# Side-chain changes in an antibody Fv against a DUF4160 protein

The target is a bacterial DUF4160 domain-containing protein.

Target sequence: MPKVSEFLGISVYVYYEDHPPPHFHVVYSGDEAVILIDHLRVTRGRLPPRVFGLVLEWAFQHRLELGEVWRQAQAFEPLTRIPPLE

Starting Fv, with heavy chain (HC) and light chain (LC) each numbered sequentially: VH: EVQLVQSGAEVKKPGESLKISCKGSGYFFSIAFIGWVRQMPGKGLEWMGDIDNEDDKTTYSEKFKVQVTISADKSISTAYLQWSSLKASDTAMYYCARIRILKLESPSGPLKYWGQGTLVTVSS VL: DIVMTQTPLSLSVTPGQPASISCRSSQSLLDSKGDNLLHWYLQKPGQSPQLLIYKASNRASGVPDRFSGSGSGTDFTLKISRVEAEDVGVYYCSQTLQTPHTFGQGTKVEIK

Here is the predicted structure of the unmutated complex.
């Protein structure tokens, strides 16, 4: 499972085998969520409120990079790492 | 992109009340910690306290604890610093700043994004 | 309260030359994870402070690599490898290990 970023104990993954719409997976402690790249909405799971807010801030900062990593995953290319939340 | 915009300069008399504001944009206000820093004319920086915008928990320097009130209004993404009765010794520049979170539930990080400052002048 | 002591309080530097500022704390700034909760700021004339270095040695985003921080525990140093005109201002160290958070007195850096 390719990890594309991590910060503050939060891990972000994009899977090779996933279907549209474009999304990423977030794991923090025992919680996990699936978030749409285009709308930054949770479609599955949940995160603690501050963790979710930090993930959204990170995703907004790196929206273009997330889109490229999704494209890489669909093309079965090596995934580019995305910088942590600044 | 992250911006903190403070209310304008104030000229006040001793005994008057004052509430200055710090409006945030370009980030999620409700997850931020906002700190307040005083700089007296020609002097260094002093930490006054901070607020956790998620639950409105405040921490104050003992020096300022009875002098000011720190608060926030999430609905308008704004933090406040407030005096009920100003003194001439309150004349200073006041900065708000967003804390870079180093540990999720702790305001123990540095001040990364700073407002432009609000000059408060208190004179008879 | 943790007292932060900066030396020197004033520094006059020839352009292109290095500068070094010391910060000493009255007690260790190491937290339980081994991080030094010591940070450096620059306040340029007429401006708000800006973060330069956090956790003793990490440059903040957008800070030129001529700035570096080092030290641990109670003794910390900020170095500027080649001072430029835009580097003038007052430098502050600060600790966030415990409340009240405290700043050093400031070091004024000027070009001679």

None of these binders has been made or assayed, so all structures and binding effects are predictions.

## Step 1: HC I101M

HC I101, in CDR-H3, lies at the edge of contact with target L8, R50 and L54. Methionine here is predicted to weaken binding, so the starting design remains the current lead. The variant cannot be placed reliably on the target, which leaves the cause unclear.

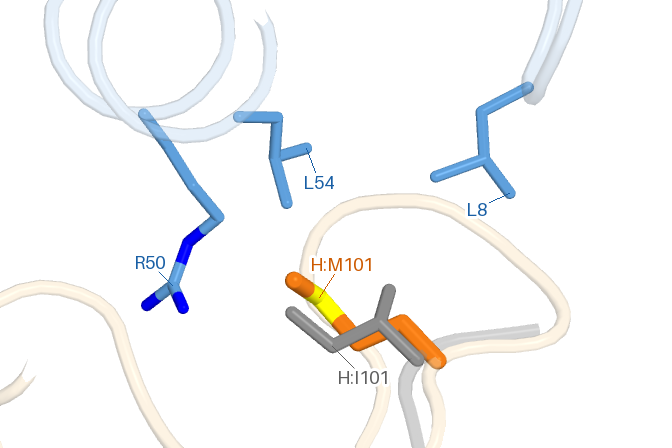
HC I101M beside target L8, R50 and L54, with the old side chain in gray, the new one in orange and target residues in blue. The close-ups each come from a single predicted structure, whose polar contacts are dashed; some don't hold up in repeat predictions, and the text doesn't count them.

## Step 2: HC F33D+E54Q

HC F33 in CDR-H1 and HC E54 in CDR-H2 both rest against target R50, and the glutamate also forms a salt bridge with it. Predicted affinity decreases when both are replaced, and the pair is dropped. No dependable model of the complex emerges. Losing the ring, losing the salt bridge or moving the negative charge could each be responsible.

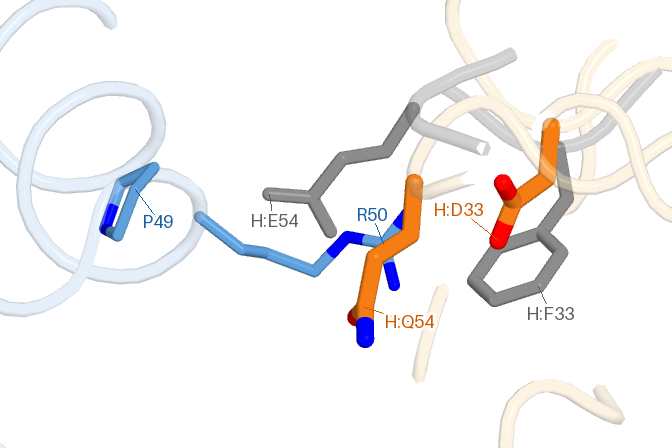
HC F33D+E54Q overlaid on the earlier design's pose, with target P49 and R50.

## Step 3: HC L104H

HC L104, in CDR-H3, sits against target L8, Y28 and R50. The histidine variant is predicted to bind worse than the current lead, so leucine stays. Its placement is uncertain, but a polar ring may be a poor match for the nonpolar surfaces of target L8 and Y28.

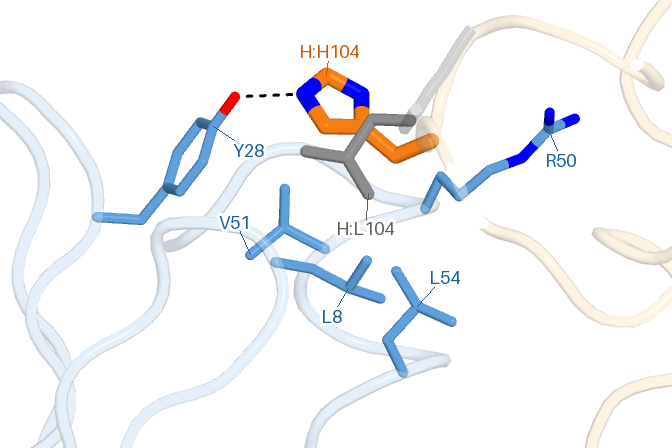
HC L104H with target L8, Y28, R50, V51 and L54.

## Step 4: HC I31V+E54L

HC I31, in CDR-H1, touches R50, G53 and L54 on a target helix and makes a backbone hydrogen bond to that arginine. HC E54 pairs with the same arginine's charge. Together, the changes are predicted to boost binding greatly, and the variant becomes the current lead.

HC V31 keeps the backbone hydrogen bond, and both new side chains lie against target P49 and R50. Nonpolar contact with the proline ring and the arginine's hydrocarbon stem may be worth more than the lost salt bridge, although this step cannot divide the credit between the changes.

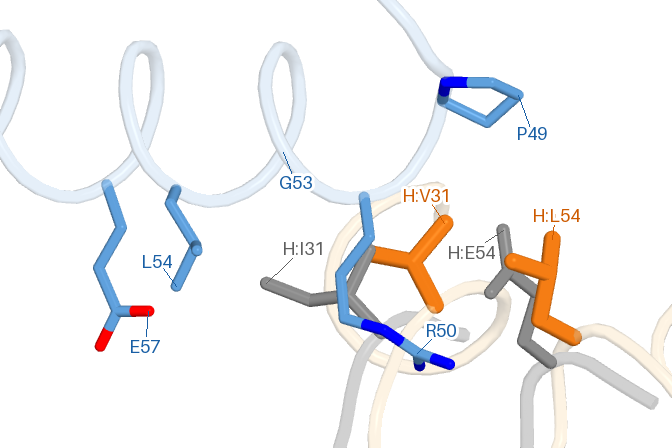
HC I31V+E54L with target P49, R50, G53, L54 and E57.

## Step 5: HC L54D

Aspartate replaces HC L54, which covers target P49 and R50. Predicted affinity decreases sharply, and leucine is retained.

The aspartate only grazes target R50 and leaves P49. Elsewhere, HC Y27 loses its contacts with target P49, F52 and G53, while HC F28 and V31 gain some along the helix. This single change suggests that HC position 54 needs nonpolar reach more than negative charge, even beside an arginine.

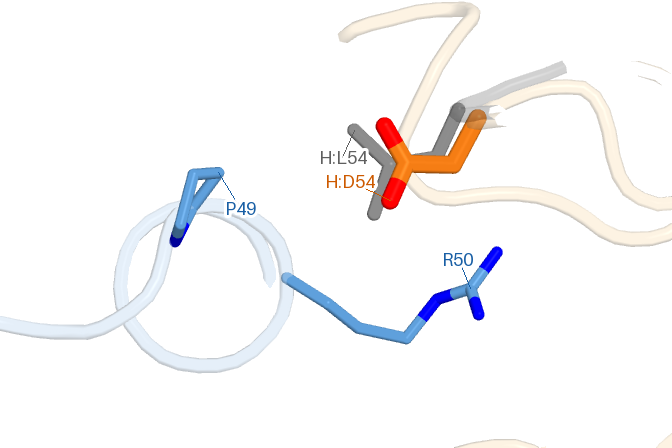
HC L54D with target P49 and R50.

## Step 6: HC V31W+L54E

HC V31 and HC L54 both contact target P49 and R50. Enlarging the first and returning the second to glutamate is predicted to diminish binding substantially, so neither change is kept.

The salt bridge to target R50 returns, and the tryptophan stretches along target R50, G53, L54 and E57. However, neither residue touches target P49, and HC Y27 loses its hydrogen bond to that proline's backbone. Uncovering the proline may be the cost, though the tryptophan's bulk could also matter.

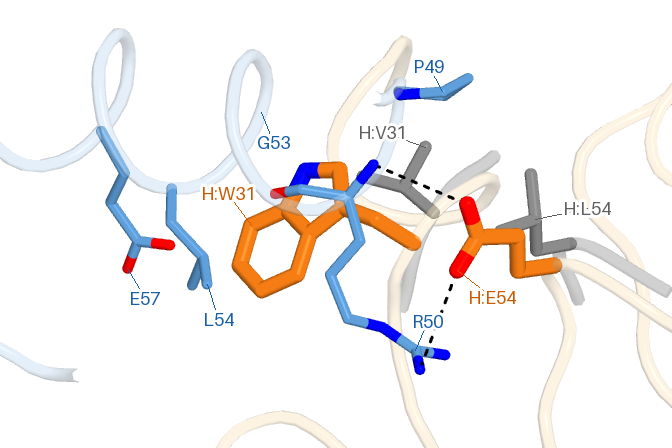
HC V31W+L54E with target P49, R50, G53, L54 and E57.

## Step 7: HC R100K

HC R100, in CDR-H3, leans on E86, the target's last residue. Lysine is predicted to strengthen binding, and the change joins the current lead.

HC K100 hydrogen-bonds to the backbone of target E86, and HC L104 gains contact with target L54. Since the charge is unchanged, the benefit plausibly comes from geometry: lysine's compact amino group may fit the chain end more easily than arginine's broad, flat tip.

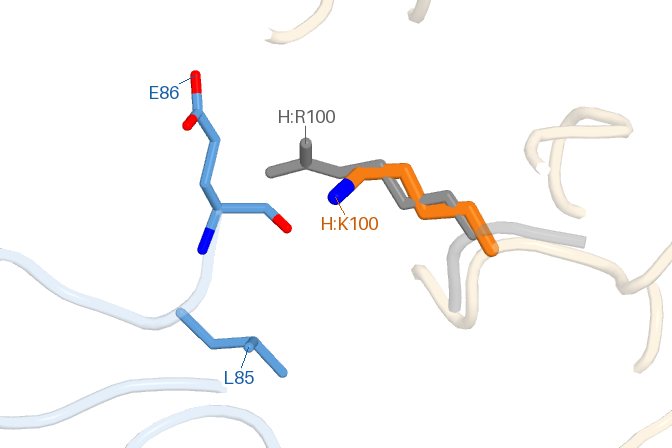
HC R100K with target L85 and E86.

## Step 8: HC L54F+L102F

HC L54 lies against target P49 and R50, while HC L102 in CDR-H3 just brushes target L8. With phenylalanine at both positions, the design is predicted to bind much worse, and both leucines stay.

Each ring has the same partners as the leucine it replaces. The differences appear in CDR-H1, where HC Y27 trades target P49, F52 and G53 for F60, and HC V31 picks up target G53 and L54. Extra bulk may shift how the Fv sits, but neither change can be blamed alone.

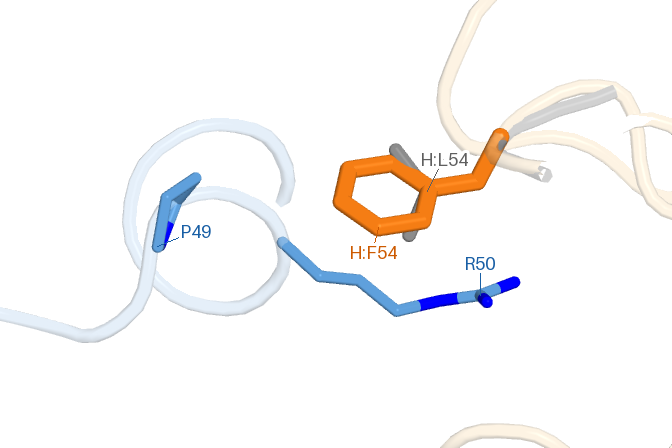
HC L54F with target P49 and R50, the old binder overlaid on the new pose.

## Step 9: LC N58T

LC N58, in CDR-L2, has no lasting contact with the target. Predicted affinity is essentially unchanged with threonine, and the current lead keeps asparagine. Threonine does not engage the target either, which probably explains the neutral result.

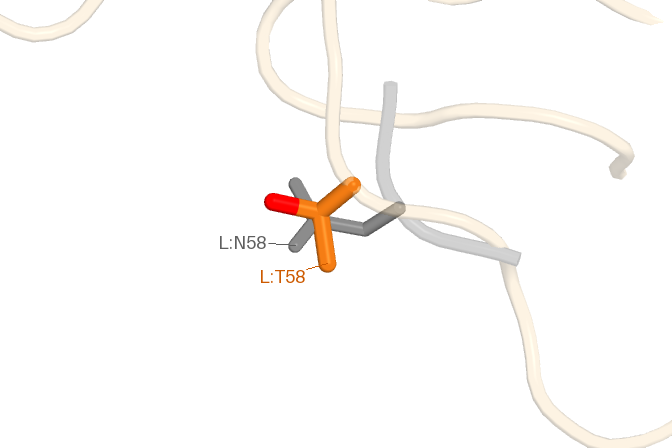
LC N58T, with no target residue near enough to be drawn.

## Step 10: HC V31I+F33H

HC V31 touches target P49 and R50, and HC F33 flanks that same arginine. This pair of changes is predicted to weaken binding and is set aside.

Isoleucine keeps the backbone hydrogen bond but contacts target G53 in place of P49. Histidine still meets target R50, as HC L104 now does, while HC E105 in CDR-H3 loses its salt bridge to it. Either lost interaction could account for the decline.

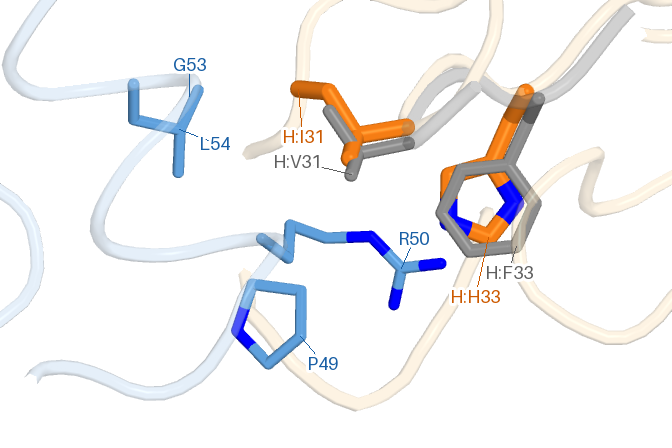
HC V31I+F33H with target P49, R50, G53 and L54.

## Step 11: HC L104F

In the current lead, HC L104 nestles against target Y28 and L54. Phenylalanine brings a large decrease in predicted affinity and is not adopted.

The ring keeps those partners and adds target L8, I10 and V51, so the contacts do not explain the loss. Touching more residues need not mean fitting them better.

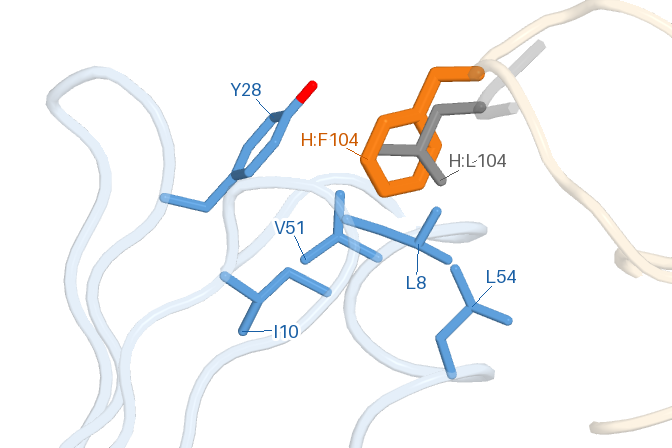
HC L104F with target L8, I10, Y28, V51 and L54.

## Step 12: HC R98Q

HC R98, at the base of CDR-H3, forms a salt bridge with target E57. The glutamine variant is predicted to bind worse, so arginine remains. Shorter and uncharged, glutamine makes no persistent contact with the target, and the missing charge pair is the likely reason.

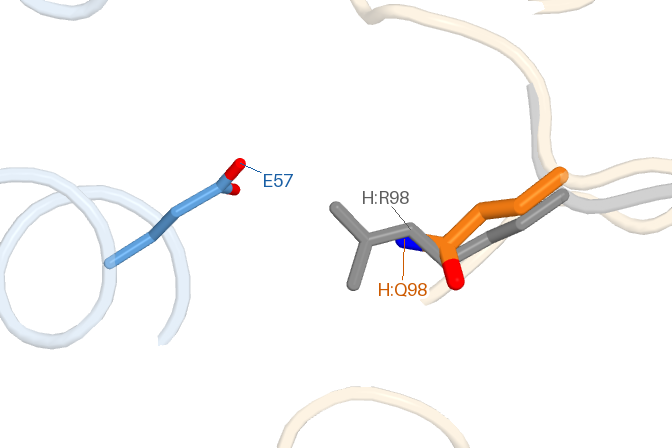
HC R98Q with target E57.

## Step 13: HC D52Q

HC D52, in CDR-H2, forms a salt bridge with target R50. Swapping it for glutamine is predicted to diminish binding severely, and the current lead stands.

Glutamine hardly reaches the arginine. HC V31 also slips from target P49 to G53, and HC L104 leaves target L54. Unlike HC position 54, this site appears to need its negative charge, perhaps to hold the arginine where neighboring side chains can enclose it.

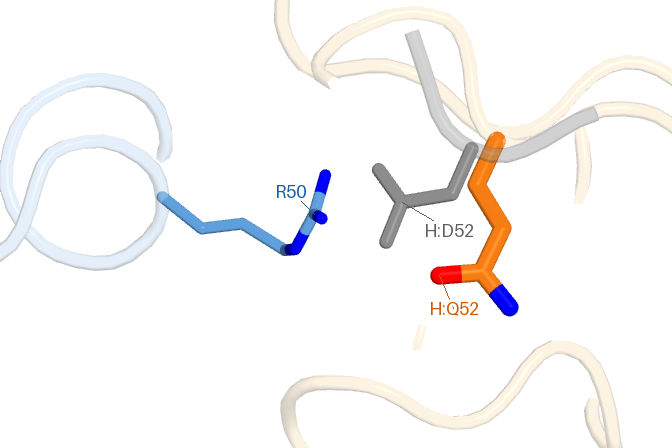
HC D52Q with target R50.

## Step 14: LC S61A

LC S61, in CDR-L2, rests against target E86. Alanine is predicted to bind about as well and is not carried forward. It preserves the contact, suggesting that the serine hydroxyl contributes little.

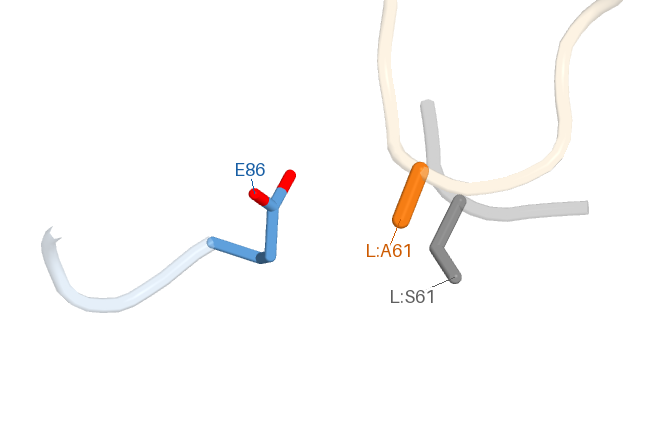
LC S61A with target E86.

## Step 15: HC A32H

HC A32, in CDR-H1, makes only glancing contact with target R50. Predicted affinity increases with histidine, and this variant becomes the current lead.

The ring lies against target E57 and hydrogen-bonds to it. HC F28 adds a backbone hydrogen bond to the same glutamate, and HC V31 gains target G53 and L54, while HC Y27 gives up target P49, F52 and G53. The new polar interactions, beyond the reach of alanine's methyl group, probably outweigh those losses.

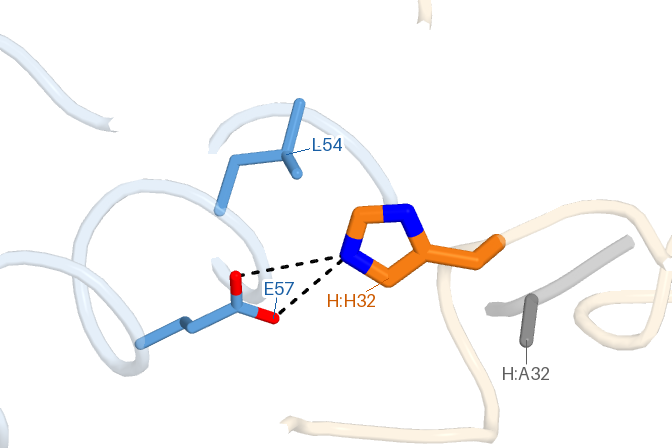
HC A32H with target L54 and E57.

## Step 16: HC L104F

With HC H32 in place, HC L104 contacts target L8 and Y28. Phenylalanine in this setting is predicted to weaken binding, so leucine is kept.

The ring spreads over target L8, I10, Y28, R50, V51 and L54, and the residue makes a backbone hydrogen bond to the arginine. Meanwhile, HC E105 loses its salt bridge and packing with target R50, and HC V31 loses target L54. The ring may gain contacts at its neighbors' expense, though step 11 shows no such losses, so poor shape fit is the more general guess.

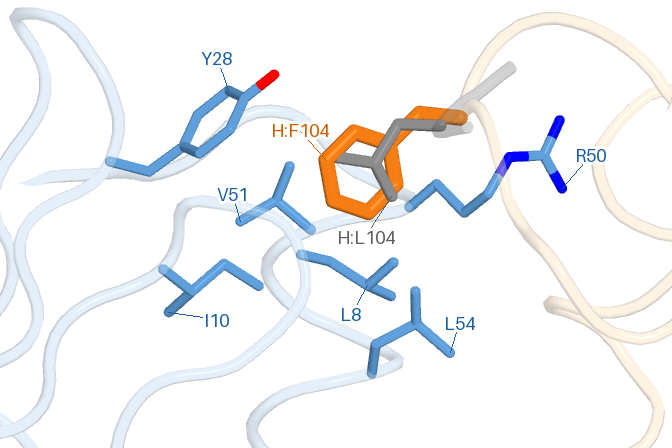
HC L104F with target L8, I10, Y28, R50, V51 and L54.

## The final design: HC I31V+A32H+E54L+R100K

The best design combines the changes from steps 4, 7 and 15, and is predicted to bind far better than the starting Fv. Its interface is modelled with confidence.

Final sequence: VH: EVQLVQSGAEVKKPGESLKISCKGSGYFFSVHFIGWVRQMPGKGLEWMGDIDNLDDKTTYSEKFKVQVTISADKSISTAYLQWSSLKASDTAMYYCARIKILKLESPSGPLKYWGQGTLVTVSS VL: DIVMTQTPLSLSVTPGQPASISCRSSQSLLDSKGDNLLHWYLQKPGQSPQLLIYKASNRASGVPDRFSGSGSGTDFTLKISRVEAEDVGVYYCSQTLQTPHTFGQGTKVEIK

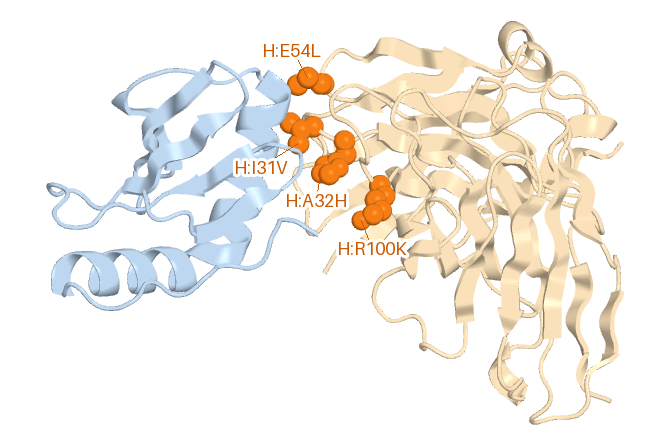
The whole final complex, with the target in pale blue, the binder in pale orange and the side chains of HC I31V+A32H+E54L+R100K as orange spheres.

## What this target wants from a binder

The predictions favor a heavy chain that surrounds target R50 with both charge and nonpolar surface. HC D52 and E105 supply salt bridges, HC F33 an aromatic ring, and the small HC V31 packing and a backbone hydrogen bond. At HC position 54, a medium-sized aliphatic residue that also covers target P49 is preferred.

Farther along the helix, target E57 suits hydrogen-bonding partners, here HC H32 and the backbone of HC F28. Arginine is favored over glutamine at HC position 98, and lysine over arginine at HC position 100, although neither is among the final model's main contacts. The nonpolar patch of target L8, Y28 and L54 is best served, among the residues tried, by the branched aliphatic HC I101 and L104.

The predictions argue against neutralizing HC D52 or R98, placing an acid at HC position 54, or putting methionine at HC position 101 or a ring at 104. Large aromatics at HC positions 31, 54 and 102 are also suspect, though they appear only in paired changes. The conservative changes at LC positions 58 and 61 make little predicted difference.